Q: Which surface of this Trm112 family protein from Nitrososphaerota does the antibody Fv cover?

Target: MNKKMIDMLVCPIDKQFPLELHEVKSKQEAILEGVLFCSKCSRFYPIIEEIPIMLPDELRDKKQDMDFLEKNKQKLPQKIIKDAKPWHL

Starting Fv: VH: EVQLQQSGAELARPGASVKLSCKASGYTFTRALIQWVKQRPGQGLEWIGAINPAYGVTRYIQNFKGKATLTADKSSSTAYMQLSSLASEDSAVYYCARINNYDDSFYADYWGQGTSVTVSS VL: DIVMTQSPASLSMAIGEKVTIRCITSTDISKDLNWYQQKPGEPPKLLISEATNLQPGVPSRFSSSGYGTDFVFTIENMLSEDVADYYCLQDKSIPFTFGGGTKLEIK

Computed backbone of the complex, before any changes:
């Protein structure tokens, strides 16, 4: 995901804008891995292989999301790792 | 190969609406933005707005808020722009263009051929 | 909105001469400036992205420089095929904005 995309994204649940961008792995302007976080509903949306996974809860892959959080727990804020929706570590 | 195929010329009366289409092929439609640009005869380029087809998020320049409505249909890989309350100043060529957004670049790399809209009394 | 001031508005040049077009921005846009060429009856064509990056297939006589607020586009050794309108575009922030354009003609 290019960093400029943040202006073209809203929370799919409550349409909150802007979303918080937390970079985990980047190359120049491209975000390879990271988190988009909604400060209104506390949902997180992982960016995996440059793709933001911005889906409603029932379409999310819990195993994929939990594996992502575990992999990146040292690089992400506690409000995401410990407290985010739809699930957290 | 990336292609953006725009719909044919439109002739409309003042006060009417038209809906222009931009069919994308040769790439994953939901992985790039579509922007729209206006050009009146003999005039420069005006940026109208953009849509993120993956999520339906739209952004417009102030002058086109209420004039243009951008939509996208993922199943047909087609972006649309509706122009409402048509007036003579809306007579122009309208372009769609792809903005690449999934590498370290972020610019419009492919353009449609343009759609002419003529508003006549 | 970021205002783009492009100059000159029109330019007549002889074959082989150097063409210079300038784009000044109302705020710092770092390297987020693109240059487009538009020939009559055609859509715009991207020549240069990110202020200096020449697109594939674009002849090396085209170049551009600048960072921040002051950008320059250059054609070395103008050819008749370079007759077109030229536009700068900032993609730093939405809404994106074009310069007013430069009409390039043969003298």
């Amino acid at each position: 995901m290019n960093k400029k995309m943040i202006d073209m994204l809203v929370c799919p649940i409550d349409k909150q804008f802007p979303l918080e961008l937390h970079e985990v792995k980047s190359k120049q302007e491209a975000i390879l891995e990271g988190v988009l976080f909604c400060s209104k509903c506390s949902r997180f949306y992982p960016i995996i292989e440059e793709i933001p996974i911005m889906l409603p809860d029932e379409l999310r892959d819990k195993k994929q999301d939990m594996d992502f959080l575990e992999k990146n727990k040292q690089k992400l804020p506690q409000k995401i790792i410990k407290d985010a929706k739809p699930w957290h570590l | 190969e990336v292609q953006l195929q725009q719909s044919g010329a439109e002739l409309a009366r003042p006060g009417a609406s038209v809906k222009l289409s931009c069919k994308a092929s040769g790439y994953t439609f939901t992985r790039a933005l579509i922007q729209w640009v206006k050009q009146r005869p003999g005039q420069g380029l005006e940026w109208i707005g953009a849509i993120n087809p993956a999520y339906g998020v739209t952004r417009y320049i102030q002058n086109f808020k209420g004039k243009a409505t951008l939509t996208a249909d993922k199943s047909s890989s087609t972006a649309y722009m509706q122009l409402s309350s048509l007036a003579s100043e809306d007579s122009a060529v309208y372009y769609c263009a792809r903005i690449n957004n999934y590498d370290d670049s972020f610019y419009a790399d492919y353009w449609g051929q343009g759609t002419s809209v003529t508003v006549s009394s | 909105d970021i205002v783009m001031t492009q100059s000159p508005a029109s330019l007549s040049m002889a074959i082989g001469e150097k063409v210079t077009i300038r784009c000044i921005t109302s705020t710092d846009i770092s390297k987020d400036l693109n240059w487009y060429q538009q020939k009559p009856g055609e859509p715009p064509k991207l020549l240069i992205s990110e202020a200096t990056n020449l697109q594939p297939g674009v002849p090396s006589r085209f170049s551009s420089s600048g960072y921040g607020t002051d950008f320059v586009f250059t054609i070395e050794n103008m050819l008749s095929e370079d007759v077109a309108d030229y536009y700068c575009l900032q993609d730093k922030s939405i809404p994106f904005t074009f310069g007013g354009g430069t009409k390039l003609e043969i003298k």

A: Mainly the N-terminal stretch from N2 to V10, including a short helix, along with F17, I51 and M54. Numbering runs sequentially along each chain. Every structure and outcome here is computed, not measured. Each step mutates the template, the best design so far.

Q: Does heavy-chain F106K make a better binder?

A: No, a far worse one is predicted. F106, in CDR-H3, rests against the target's N2, K4 and M5; with lysine, no reliable complex emerges. Losing the ring and bringing positive charge near K4 probably both hurt.

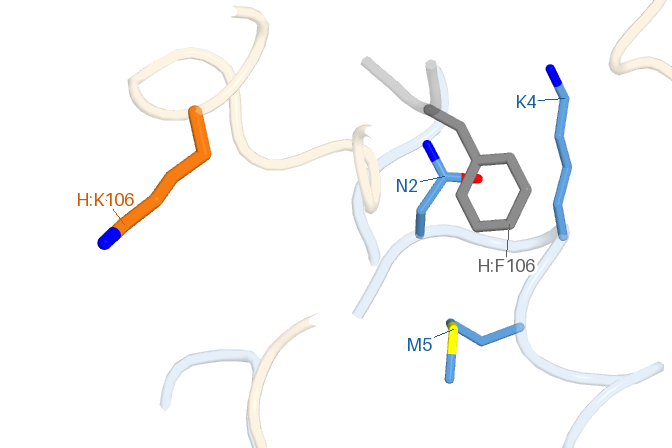
Heavy-chain F106K, laid onto the template's pose, beside target N2, K4 and M5, with the old side chain gray, the new orange and the target blue. Only one of the repeated predictions is pictured each time, with dashes for its possible hydrogen bonds; the description keeps to bonds found in a majority of the models.

Q: How would you categorise heavy-chain D104T with F106S?

A: Strongly affinity-reducing, by prediction. D104 only grazes the target's N2 and K27 to A30, and the variant has no dependable placement. Shrinking F106 is the likelier cause, though the mutations are not separated.

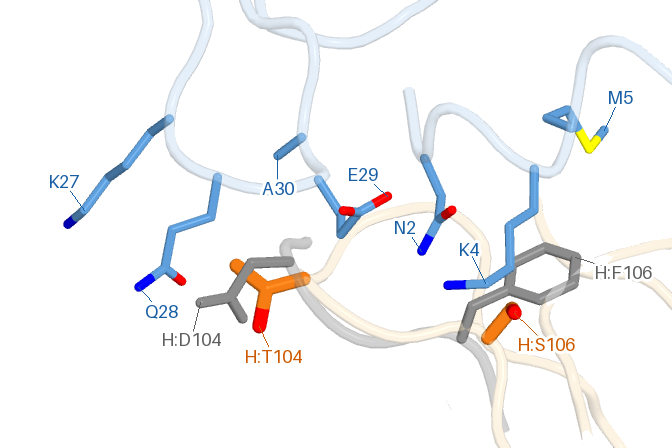
Heavy-chain D104T and F106S near target N2, K4, M5 and K27 to A30.

Q: Do heavy-chain V57A and Y102R strengthen binding?

A: No, predicted binding weakens. In CDR-H2, V57 touches the target's M8, L9 and V10, whereas alanine reaches only M8. R102, in CDR-H3, merely skims E49, E50 and I51. Heavy-chain R31 also loses I51, and light-chain D32 nears the like-charged E29. Reduced hydrophobic contact may matter, but either mutation could be responsible.

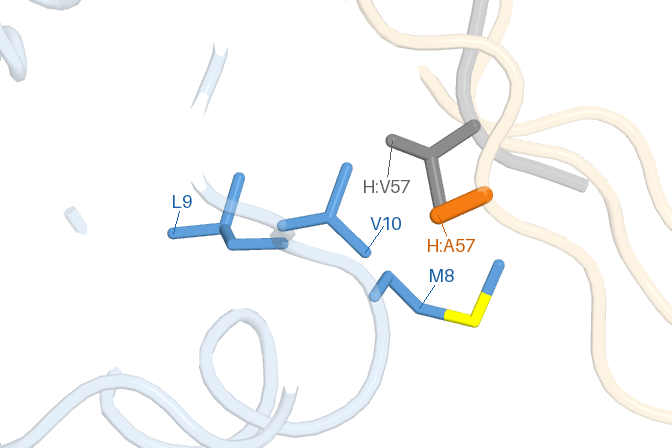
Heavy-chain V57A beside target M8, L9 and V10.

Q: Do heavy-chain N101F and D104R reduce affinity?

A: Yes, predicted affinity falls. F101 keeps this CDR-H3 position's backbone hydrogen bond to the target's N2 and its contact with M5. R104 bonds to N2 through its backbone and meets A30, but approaches K27, a possible repulsion. Heavy-chain R31 again loses I51.

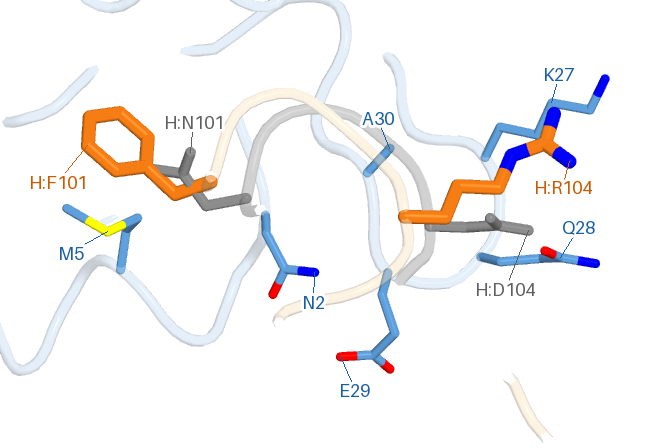
Heavy-chain N101F and D104R near target N2, M5 and K27 to A30.

Q: Does light-chain D32I make the Fv stick better?

A: No, modelled binding is much worse. D32, in CDR-L1, forms a salt bridge with the target's K4. Isoleucine cannot pair with that charge, which may be why the variant finds no convincing fit.

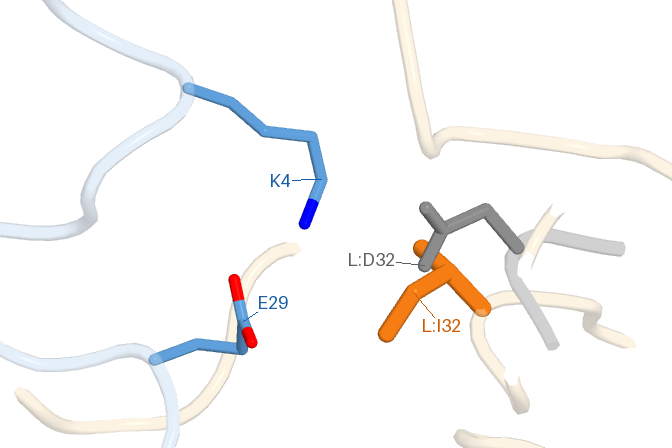
Light-chain D32I near target K4 and E29.

Q: Does light-chain D91V make a better binder?

A: No, the prediction is far worse, with the docking uncertain. D91, in CDR-L3, holds the target's K4 through both a salt bridge and a backbone hydrogen bond. Valine removes the charge, suggesting that K4 needs both aspartates.

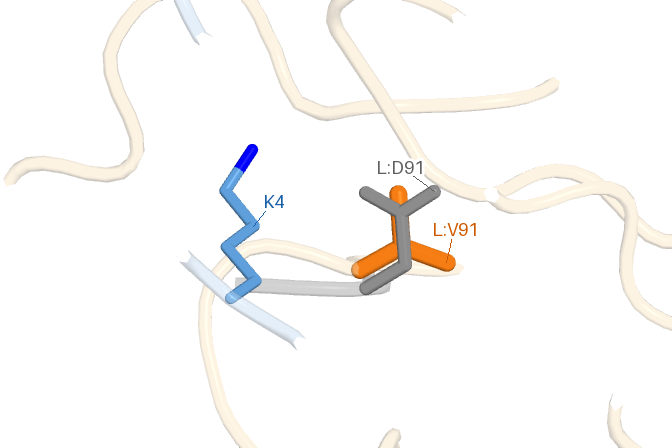
Light-chain D91V beside target K4.

Q: Where does heavy-chain N52D fall: enhancing, reducing or neutral?

A: Sharply affinity-reducing in the prediction, with no trustworthy complex. N52, in CDR-H2, lies against the target's M8 and hydrogen-bonds to its backbone. Aspartate has a similar shape, but probably cannot replace the amide as a donor, and puts charge beside a greasy residue.

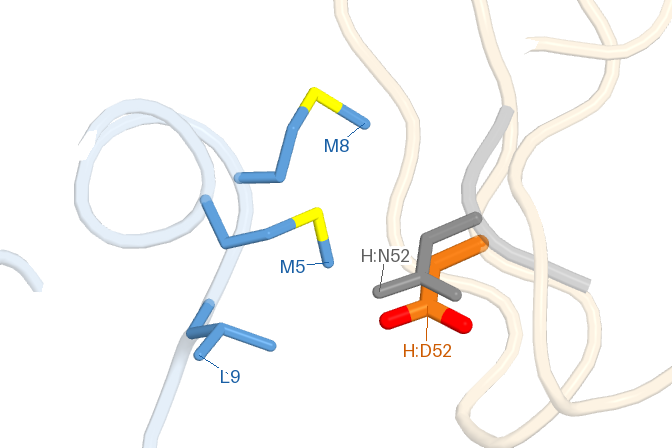
Heavy-chain N52D near target M5, M8 and L9.

Q: Does heavy-chain D104R alone strengthen binding?

A: No, computed binding gets weaker. Arginine turns a glancing contact with the target's A30 into a firmer one, but puts positive charge near K27, which plausibly outweighs the gain. So the earlier pair's decline need not come from N101F.

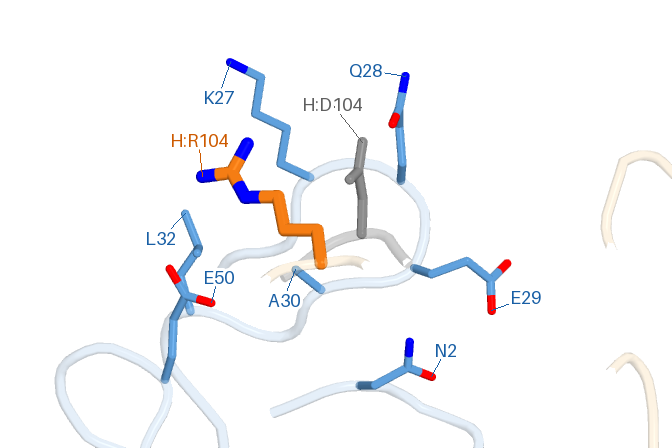
Heavy-chain D104R near target N2, K27 to A30, L32 and E50.

Q: Do heavy-chain Y102F and F106L reduce affinity?

A: Yes, predicted affinity drops. F102 gives up tyrosine's faint contact with the target's E50. L106 keeps N2 and K4 but loses M5, while heavy-chain D104 gains Q28. Leucine may be too small to replace the ring, though its effect is not isolated.

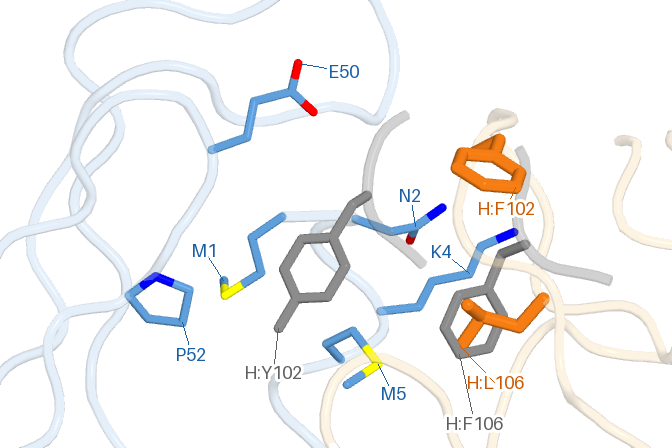
Heavy-chain Y102F and F106L near target M1, N2, K4, M5, E50 and P52.

Q: Do heavy-chain N101I and D104K help the Fv stick?

A: No, they are predicted to make binding much worse, and the Fv cannot be placed reliably. Branched isoleucine might disturb the loop beside the target's N2 and M5, and lysine might repel K27, but neither is tried alone.

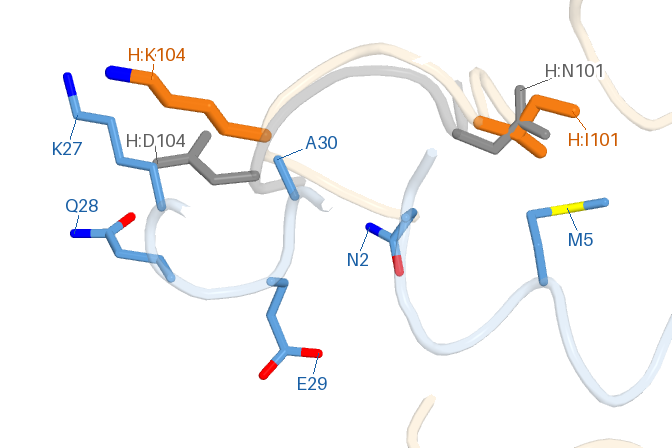
Heavy-chain N101I and D104K near target N2, M5 and K27 to A30.

Q: Do heavy-chain Y102E and D103N make a better binder?

A: Yes, by prediction, and this becomes the template. E102 has no lasting target contact, where tyrosine brushed E50. N103 skims A30 and E50, as aspartate did, but no longer N2. Nearby, heavy-chain N101 now bonds to N2's backbone through its side chain instead of its backbone, and heavy-chain D104 gains a backbone bond to N2. The benefit seems indirect, perhaps from CDR-H3 settling differently, and neither mutation can claim it alone.

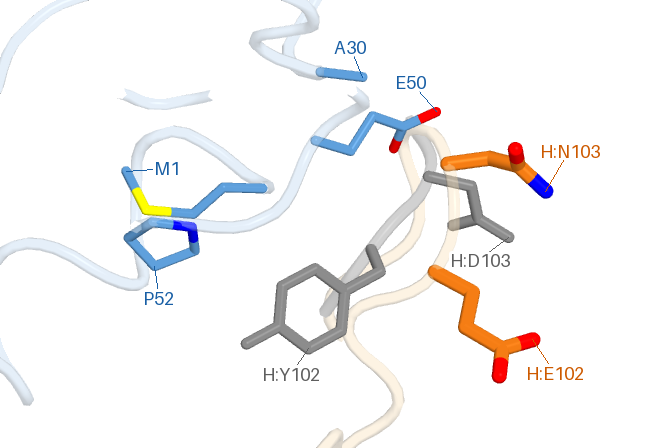
Heavy-chain Y102E and D103N near target M1, A30, E50 and P52.

Q: How would you classify heavy-chain F106E?

A: As heavily affinity-reducing, according to a prediction that yields no credible binding mode. The ring's contacts with the target's N2, K4 and M5 evidently are not replaced by a charge complementary to K4. Since both charges fare badly, hydrophobic bulk is probably what counts.

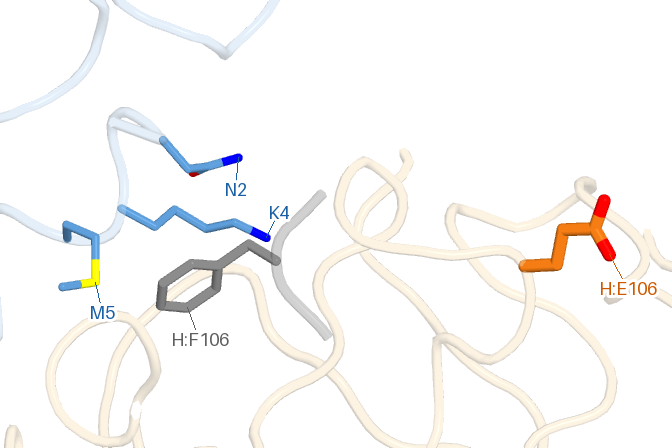
Heavy-chain F106E, laid onto the template's pose, beside target N2, K4 and M5.

Q: Do heavy-chain N101Y and D104R strengthen binding?

A: No, predicted binding is far weaker. Y101 still touches the target's M5, but bonds to N2 only backbone to backbone. R104 keeps its backbone bond to N2 while trading contact with Q28 for the like-charged K27.

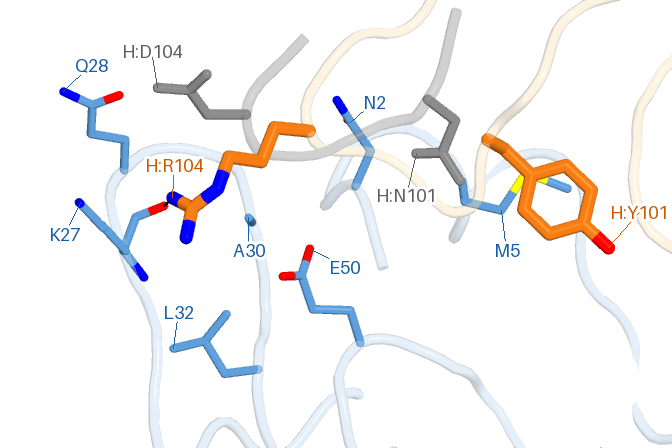
Heavy-chain N101Y and D104R near target N2, M5, K27, Q28, A30, L32 and E50.

Q: Does heavy-chain N101Y by itself reduce affinity?

A: Yes, predicted affinity falls steeply even without arginine. Contact with the target's M5 remains, but the side-chain bond to N2 again reverts to a backbone one. A small amide seems to suit this spot better than a bulky ring.

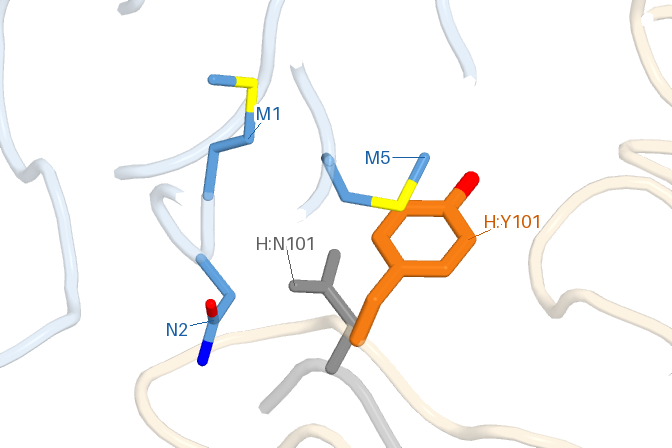
Heavy-chain N101Y near target M1, N2 and M5.

Q: Do heavy-chain Y55W and light-chain D32A make the Fv stick better?

A: No, modelled binding is much worse. In CDR-H2, W55 keeps the target's M54 but exchanges L9 for P12. A32 loses the salt bridge to K4, although it also escapes the like-charged E29, and heavy-chain N101 loses its bond to N2's backbone. The missing salt bridge fits the D32I result, so tryptophan's own effect is unclear.

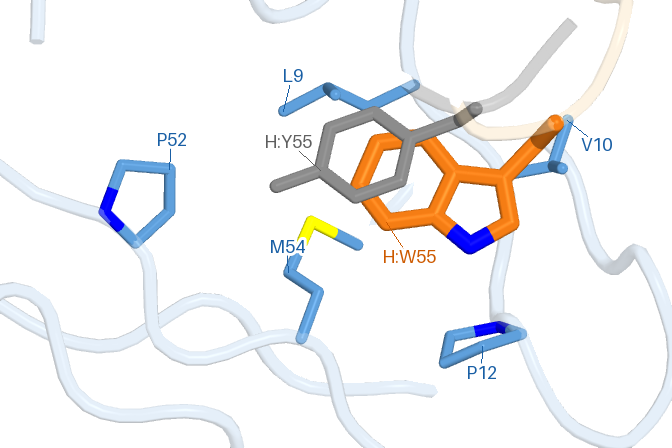
Heavy-chain Y55W near target L9, V10, P12, P52 and M54.

Q: Does heavy-chain Y55L make a better binder?

A: Yes, a better one is predicted, and it becomes the template. Leucine keeps the target's L9 but lets go of M54. Heavy-chain R59 also loses F17, and heavy-chain D104 its backbone bond to N2. Leucine against leucine is a reasonable hydrophobic match, but these contacts do not explain the gain.

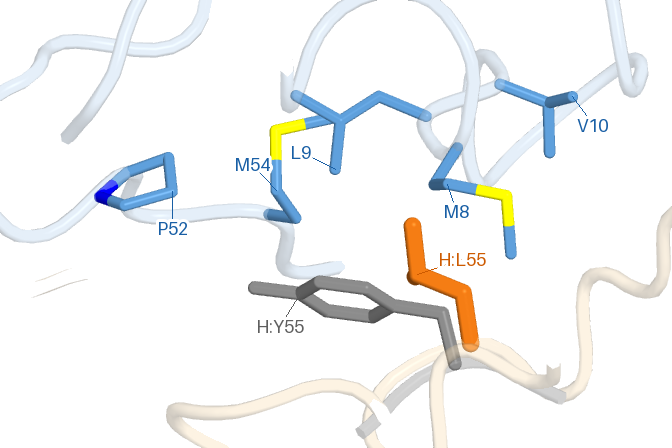
Heavy-chain Y55L near target M8, L9, V10, P52 and M54.

Q: Is heavy-chain L33V enhancing, reducing or neutral?

A: About affinity-neutral in the prediction, so the template keeps leucine. At this CDR-H1 position, both side chains touch the target's M5 and M8, whose flexibility may accommodate either. Heavy-chain R59 regains F17, while light-chain D32 nears E29.

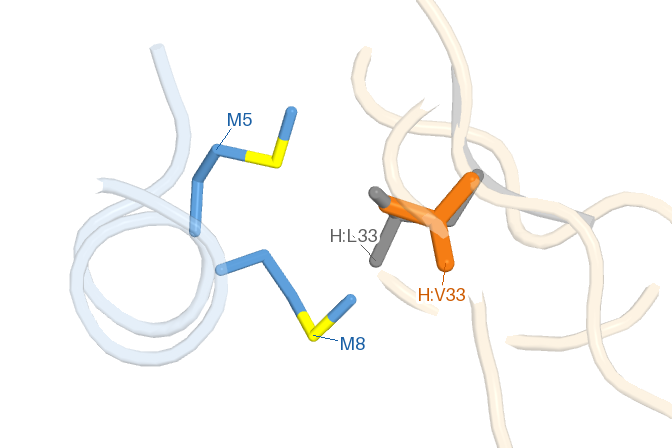
Heavy-chain L33V beside target M5 and M8.

Q: Which design comes out best overall?

A: The one carrying heavy-chain Y55L, Y102E and D103N. It is predicted to bind far better than the start, with moderate confidence in the interface.

Final Fv: VH: EVQLQQSGAELARPGASVKLSCKASGYTFTRALIQWVKQRPGQGLEWIGAINPALGVTRYIQNFKGKATLTADKSSSTAYMQLSSLASEDSAVYYCARINNENDSFYADYWGQGTSVTVSS VL: DIVMTQSPASLSMAIGEKVTIRCITSTDISKDLNWYQQKPGEPPKLLISEATNLQPGVPSRFSSSGYGTDFVFTIENMLSEDVADYYCLQDKSIPFTFGGGTKLEIK

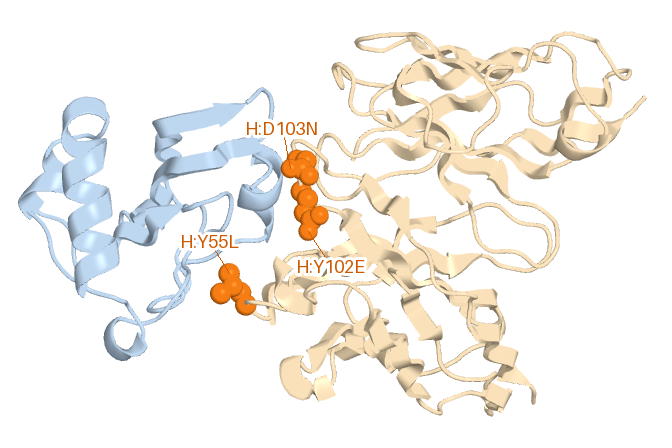
The whole final complex, with the target pale blue, the Fv pale orange and the side chains that differ from the start as orange spheres.

Q: What does this target want from a binder?

A: The predictions favor a close fit around its N-terminal helix. The target's K4 wants acidic partners at both light-chain 32 and 91. Its M5 and M8 take hydrophobic cover from heavy-chain F106, L33 (or valine) and V57, plus light-chain I94, with phenylalanine favored at 106. Its backbone wants polar partners: heavy-chain N52 for M8, N101 for N2, R59 for D7 and, in the final design, D104 for E29 and A30. Light-chain 94 and heavy-chain 59 are never varied, so their roles rest on contacts alone.

The predicted gains come from the edges: leucine at heavy-chain 55 against the target's L9, and heavy-chain E102 with N103. The predictions argue against removing either light-chain aspartate, placing a charge at heavy-chain 106, aspartate at 52 or tyrosine at 101, and bringing positive charge to heavy-chain 104 beside the target's K27.